The target was a GAF domain-containing protein from Alteromonas, with this sequence: MHYPEILAQDTARLAALYRTELLDTAPEKRFDSITRLAKQYFNVAIATITLIDAERQWFKSKDGISDSETDLSVSFCVHAIAEDDVMYVEDARKDPRFANTQNVLSGPMVRFYAGAVVRSSDDQPLGTLCVFDPQPRVFTESDFEMLKKFRDMVNTEILTSEGAKAE

The starting design was a minibinder of 66 residues: HYEDAFERLLELVDEYIEYLEYQKYELGDDYKDERIEQARDLRREFRREFRDGGGGGRFRRFFRRF

Predicted starting complex, target first:
Amino acid sequence: MHYPEILAQDTARLAALYRTELLDTAPEKRFDSITRLAKQYFNVAIATITLIDAERQWFKSKDGISDSETDLSVSFCVHAIAEDDVMYVEDARKDPRFANTQNVLSGPMVRFYAGAVVRSSDDQPLGTLCVFDPQPRVFTESDFEMLKKFRDMVNTEILTSEGAKAE
Amino acid sequence: HYEDAFERLLELVDEYIEYLEYQKYELGDDYKDERIEQARDLRREFRREFRDGGGGGRFRRFFRRF
């Protein structure tokens, strides 16, 4: 699957993203607290709140990495925003989308990914709350439910900001 | 050790609740309690998971690997 084609009709989504005014802002405790909780709960190497811009992924919150943004070509999250709710990869070496990418073959040696989609008030996918690990991970239904709870907390923060600005 | 990890998890959620309560105080009557209720529900869920298996349930499972 070609990720640029996922974004081909992207005008409404990007408008919703830009209305949040979250891109390129300083770290905020309201988001960082949730990211820290998710990372601690799942005992994973990396947790982020990732926003998918037109040509990059940008991390509103991050724990376990130092990058503020990366190219979409290495993004798991750009694929996740095409899903209804959650994207899950037990072992990235076995997924044709990721098996031969730089972050799986070297560097952080990513294996496990799970990302729950974060949405705007008009239901546009903005990005994800997600977790990564260098060890494969089997997620149960209960694990997905907890990931969605963390995502819902992120969504509440984003929607609170949209409501304040719209007023 | 998973007991230490659980205590740290509770510390993090307590810190988050305190942060939200401080924001509610600063924002006055216009601040919605939904964020505080979500955080308190999460804390109850963590405590339930710890008690149910003497640290069983899904949280302990993340620490059983060698």

The site lay mostly on the target's helices, in the stretches from Lys29 to Phe42 and from Ser142 to Thr160. Its hydrophobic core included Ile34, Leu37, Tyr41, Met146, Phe150 and Met153, bordered by polar residues such as Arg30, Gln40, Asp143 and Glu157. The binder met it with two helices and a trailing loop. Every structure and outcome described here came from computational prediction, and none was measured. Each mutant was built on the running best, initially the starting design, and compared with it.

L20G weakened predicted binding. Leu20, in the binder's first helix, had only grazed the target's Glu157, and glycine made no lasting contact. Binder Val13 also lost touch with target Leu37, and binder Phe62 with target Asp143. Since glycine tends to destabilize helices, the cost may have come from a looser scaffold more than from the small contact lost.

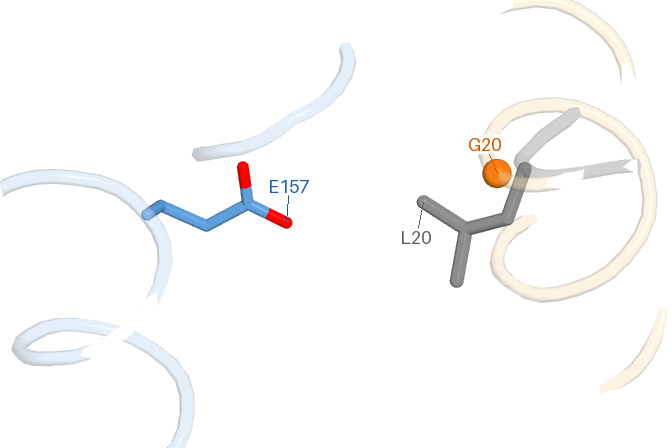
L20G near target Glu157, with the old side chain in gray, the new one in orange and target residues in blue. In every panel, a dashed line is a polar contact in that particular model; the text follows the consensus of the predictions, so the two can differ.

L9I came out far behind in the prediction. Isoleucine lay against the target's Gln40 and Tyr41 just as leucine had in the first helix. Elsewhere, however, the backbone hydrogen bonds linking binder Ala5 to target Gln40 and binder Phe62 to target Asn43 disappeared, as did the packing of binder Glu49 against target Tyr41. Isoleucine branches closer to the backbone, and that shape may have disturbed the fit nearby.

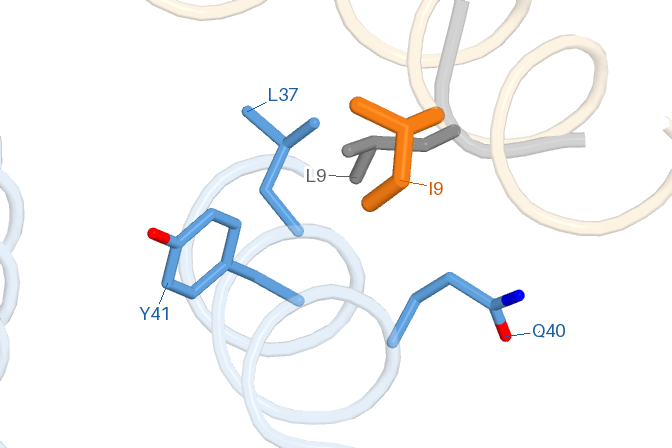
L9I with target Leu37, Gln40 and Tyr41.

With F46N, the modelled interface deteriorated sharply. Phe46, in the second helix, had rested against the target's Tyr41, Met146 and Phe150, a greasy patch well suited to an aromatic ring. The mutant could not be placed reliably on the target, plausibly because a small polar amide cannot fill such a patch.

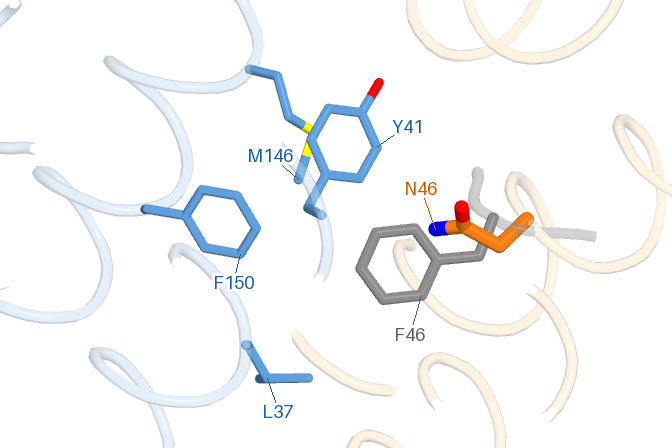
F46N with target Leu37, Tyr41, Met146 and Phe150.

R58N/F63I left predicted binding about the same, and the pair was not kept. In the binder's loop, Arg58 had formed hydrogen bonds to the target's Tyr41 and Ser142, whereas asparagine bonded to Asp143. Ile63 took over Phe63's contact with target Asn43, and binder Phe46 gained one with target Leu37. The loop seemed able to trade partners, although opposing effects of the two changes could not be excluded.

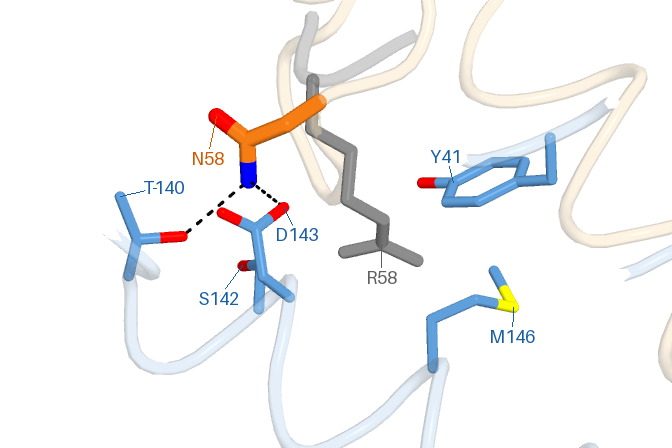
R58N with target Tyr41, Thr140, Ser142, Asp143 and Met146.

Predicted binding was much weaker for Y19L/F63A. Tyr19, in the first helix, had leaned on the target's Lys29 and Arg30 and made a hydrogen bond to the Arg30 backbone. Leucine retained only Lys29. In the loop, Ala63 no longer held target Asn43, and neighbouring Phe62 came away from target Tyr41 and Asp143. Both ends of the interface lost contacts, so neither change could be blamed alone.

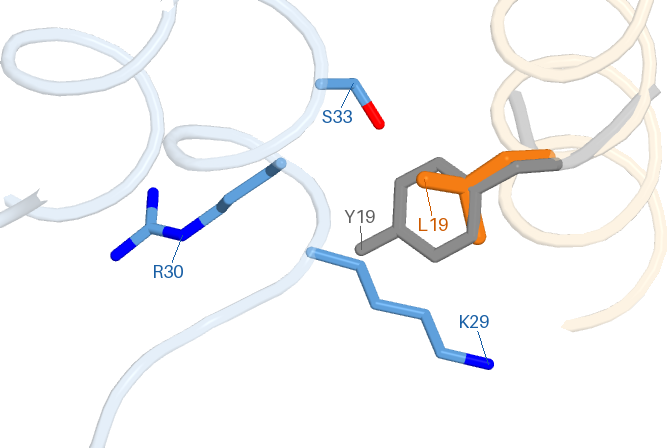
Y19L with target Lys29, Arg30 and Ser33.

A5F fell far behind in the prediction. Ala5, early in the first helix, had been close enough to the target's Gln40 for a backbone hydrogen bond. With phenylalanine there, no trustworthy binding arrangement emerged, which suggested too little room for a bulky ring.

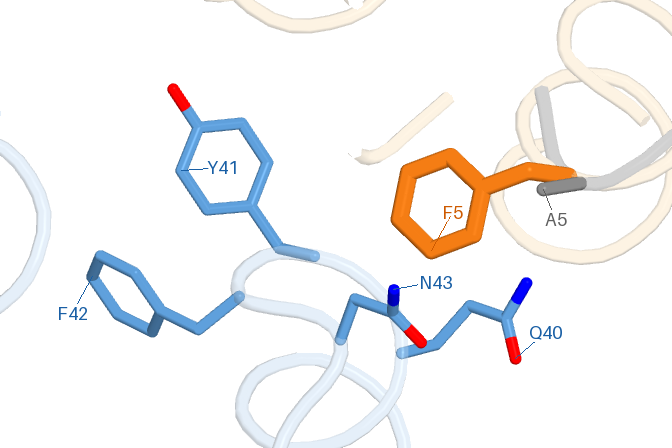
A5F laid onto the earlier design's pose, with target Gln40, Tyr41, Phe42 and Asn43.

G55R strengthened predicted binding and became the running best. Neither glycine nor arginine at this position, at the end of the second helix, touched the target consistently, so the contacts did not explain the gain. Replacing a glycine in a flexible, glycine-rich stretch may have steadied the binder.

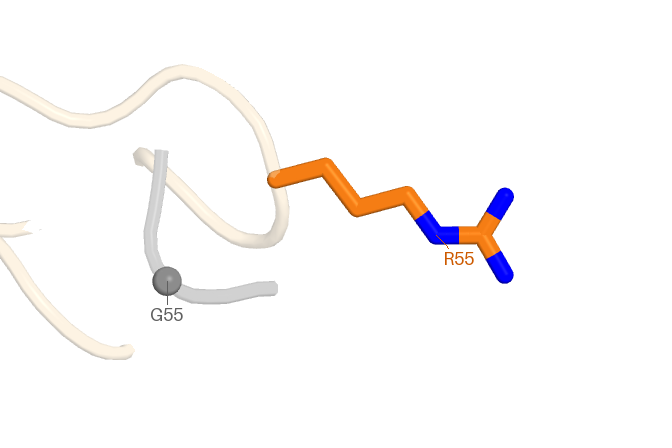
G55R, with the old binder laid onto the new pose and no target residue close enough to draw.

Y19D made the modelled interface deteriorate. In the running best, Tyr19 lay along the target's Lys29 and Arg30, while aspartate only brushed Lys29. New contacts from binder Tyr16 to target Glu157 and binder Tyr31 to target Thr160 did not compensate. A negative charge might seem ideal beside these basic residues, but their long side chains apparently offered more to a broad ring. Like leucine before it, aspartate failed to reach Arg30.

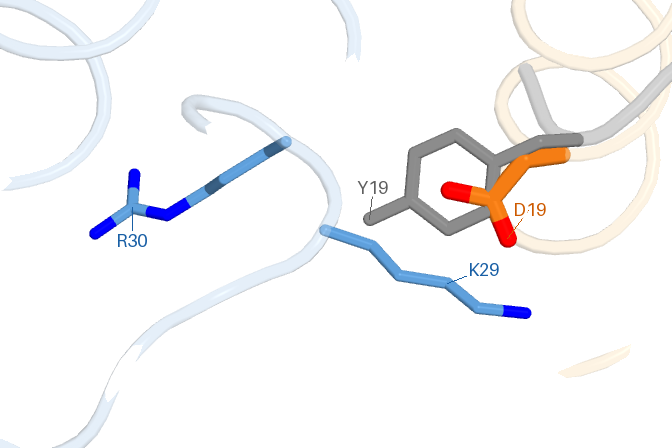
Y19D with target Lys29 and Arg30.

F46Y gave much weaker predicted binding. Phe46 had sat against the target's Tyr41, Met146 and Phe150, yet adding just a hydroxyl left the binder without a dependable placement. Together with the asparagine result, this suggested a snug pocket that disfavors polar groups, even on an aromatic ring.

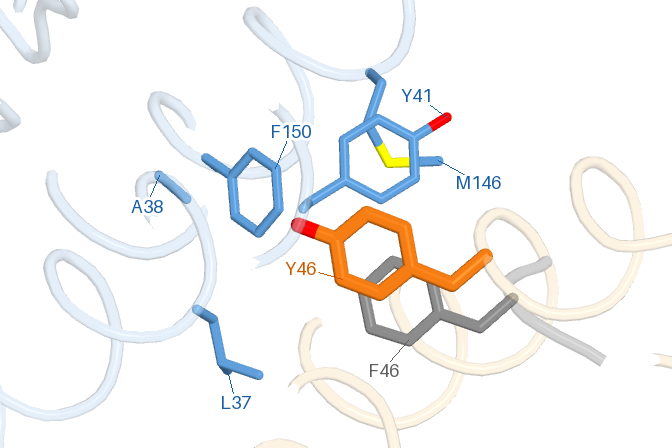
F46Y laid onto the earlier design's pose, with target Leu37, Ala38, Tyr41, Met146 and Phe150.

R58I came out behind in the prediction. Arg58 had been touching the target's Tyr41, Ser142 and Asp143, with a hydrogen bond to the Ser142 backbone, and isoleucine kept only Tyr41. Binder Leu42 lost target Met146, although binder Tyr16 and Phe46 gained target Glu157 and Leu37, respectively. Unlike arginine or asparagine, isoleucine has no side-chain hydrogen bond to offer, which may have mattered at this polar edge.

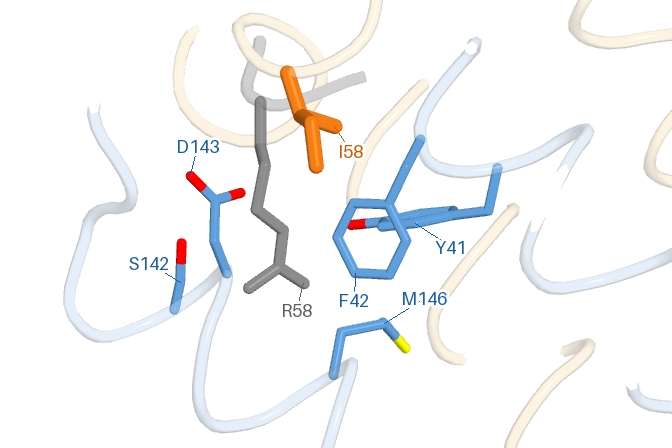
R58I with target Tyr41, Phe42, Ser142, Asp143 and Met146.

K32S made no real difference to predicted binding and was set aside. Neither lysine nor serine at this second-helix position had a stable partner on the target. Binder Leu42 again lost target Met146, this time without evident cost.

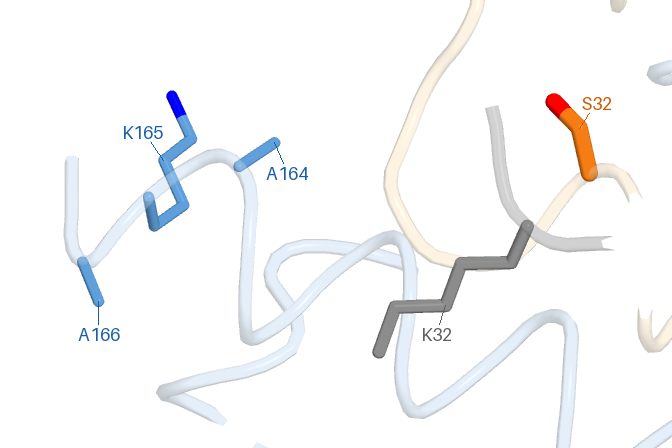
K32S with target Ala164, Lys165 and Ala166.

With R35S/E49Q, the modelled interface improved, and both changes joined G55R in the running best. Both lay in the second helix. Arg35 had contacted the target's Thr156 and formed a salt bridge with Glu157. The smaller serine made a hydrogen bond to Glu157, and binder Lys32 took up the salt bridge. Gln49 preserved Glu49's hydrogen bond and packing with target Tyr41, but without the charge.

Binder Tyr16 meanwhile left target Leu37 for Arg30, resting against it and bonding to its backbone, while binder Ala5 and Leu42 lost target Gln40 and Met146, respectively. Arg35 had been near the like-charged Arg30 in the starting design, so removing it may have eased that corner. A neutral residue may also have suited the rim of the hydrophobic patch. Neither change was tested alone, so the credit could not be divided.

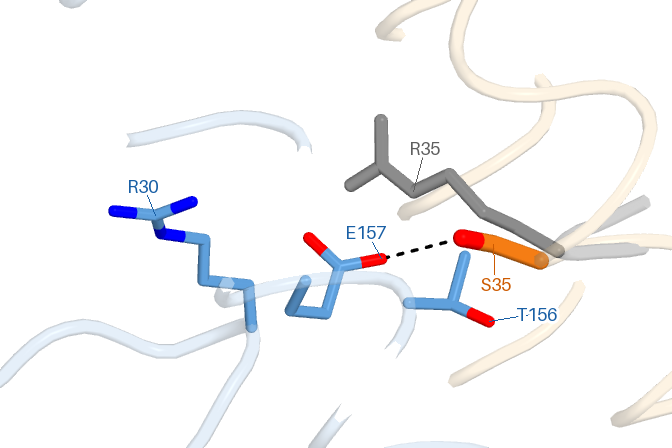
R35S with target Arg30, Thr156 and Glu157.

G54R came out level in the prediction and was not adopted. Position 54, near the end of the second helix, stayed clear of the target with either residue. Whatever had helped at position 55 was not repeated by another arginine next door.

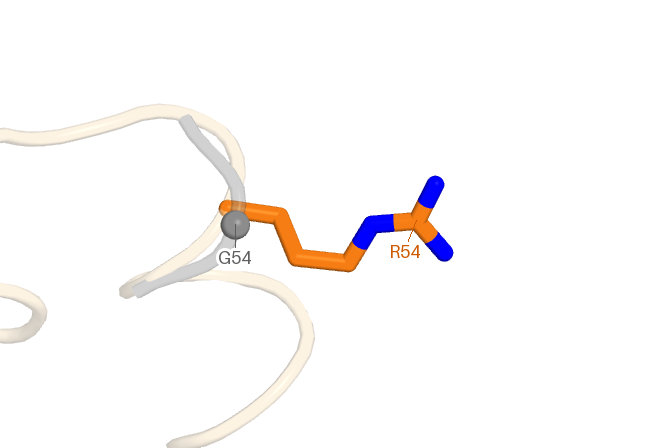
G54R, with no target residue close enough to draw.

For A39M, the modelled interface deteriorated greatly. Ala39, in the second helix, had made only glancing contact with the target's Met153, whereas methionine pressed against both Leu37 and Met153. However, binder Tyr16 lost target Ile34 and Met153, and binder Tyr19 lost target Arg30. The longer side chain probably crowded the first helix out of position, sacrificing better contacts than it made.

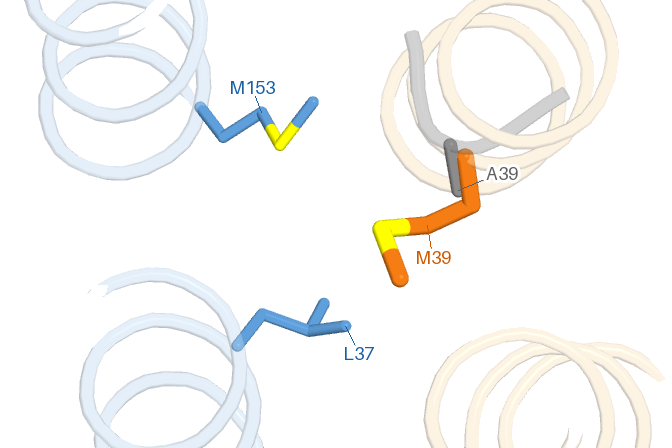
A39M with target Leu37 and Met153.

Predicted binding was essentially unchanged by R58H, so arginine stayed. By this stage Arg58 had no persistent target contact. Histidine formed hydrogen bonds with the target's Tyr41, including its backbone, and lay against Tyr41 and Phe42. These additions brought no clear benefit, perhaps because ordering a mobile loop carries its own cost.

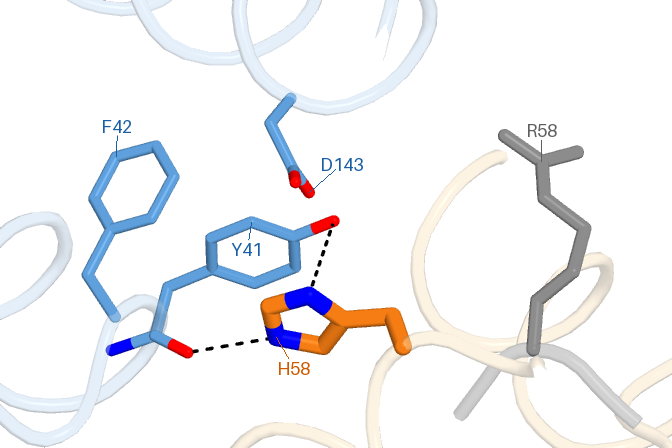
R58H, with the old binder laid onto the new pose, beside target Tyr41, Phe42 and Asp143.

Y16F left the modelled interface about as good as before and was not carried forward. Phenylalanine kept this first-helix position's contacts with the target's Arg30, Ser33, Ile34 and Met153 but gave up the hydrogen bond to the Arg30 backbone. Binder Gln38 gained packing against target Thr156. The ring therefore seemed to matter more than its hydroxyl.

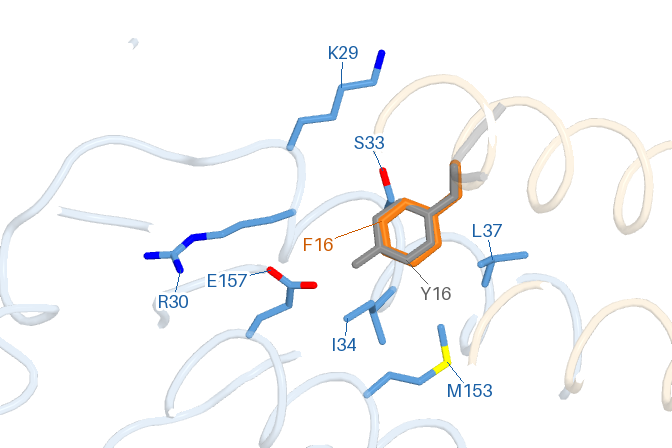
Y16F with target Lys29, Arg30, Ser33, Ile34, Leu37, Met153 and Glu157.

The best design overall was G55R/R35S/E49Q, which came out far ahead of the start in the prediction and had a confidently modelled interface: HYEDAFERLLELVDEYIEYLEYQKYELGDDYKDESIEQARDLRREFRRQFRDGGRGGRFRRFFRRF

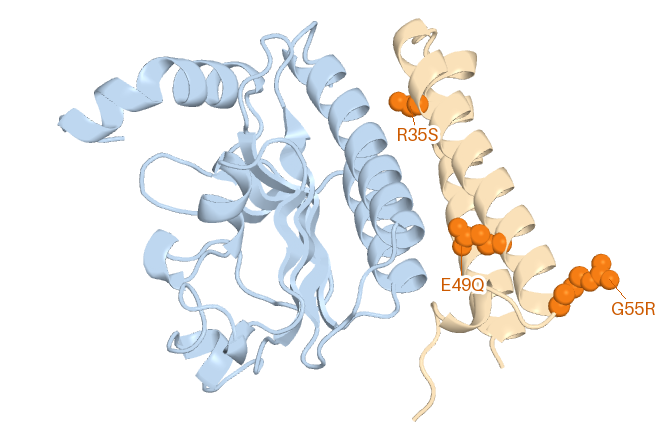
The whole final complex, with the target in pale blue, the binder in pale orange and the side chains that differ from the start as orange spheres.

For this target, the predictions favored a closely fitted hydrophobic core presented by two helices. Binder position 46 called for phenylalanine against target Leu37, Tyr41, Met146 and Phe150, and position 9 preferred leucine to isoleucine beside target Gln40 and Tyr41. Binder position 16 accepted either tyrosine or phenylalanine, while position 19 did best with tyrosine along target Lys29 and Arg30. Binder Leu12, Val13 and Leu42 completed the core, although they were never varied.

At the rim, the predictions favored polar side chains. The combination of binder Ser35 and Gln49 served target Glu157 and Tyr41, with binder Lys32 supplying a salt bridge to Glu157. The loop held no favorable steady contact in the final model, though position 58 tolerated polar residues better than isoleucine. Away from the interface, arginine was preferred to glycine at position 55. The changes to avoid were bulk at binder positions 5 and 39, polar groups at 46, loss of the ring at 19 and glycine within the first helix at 20.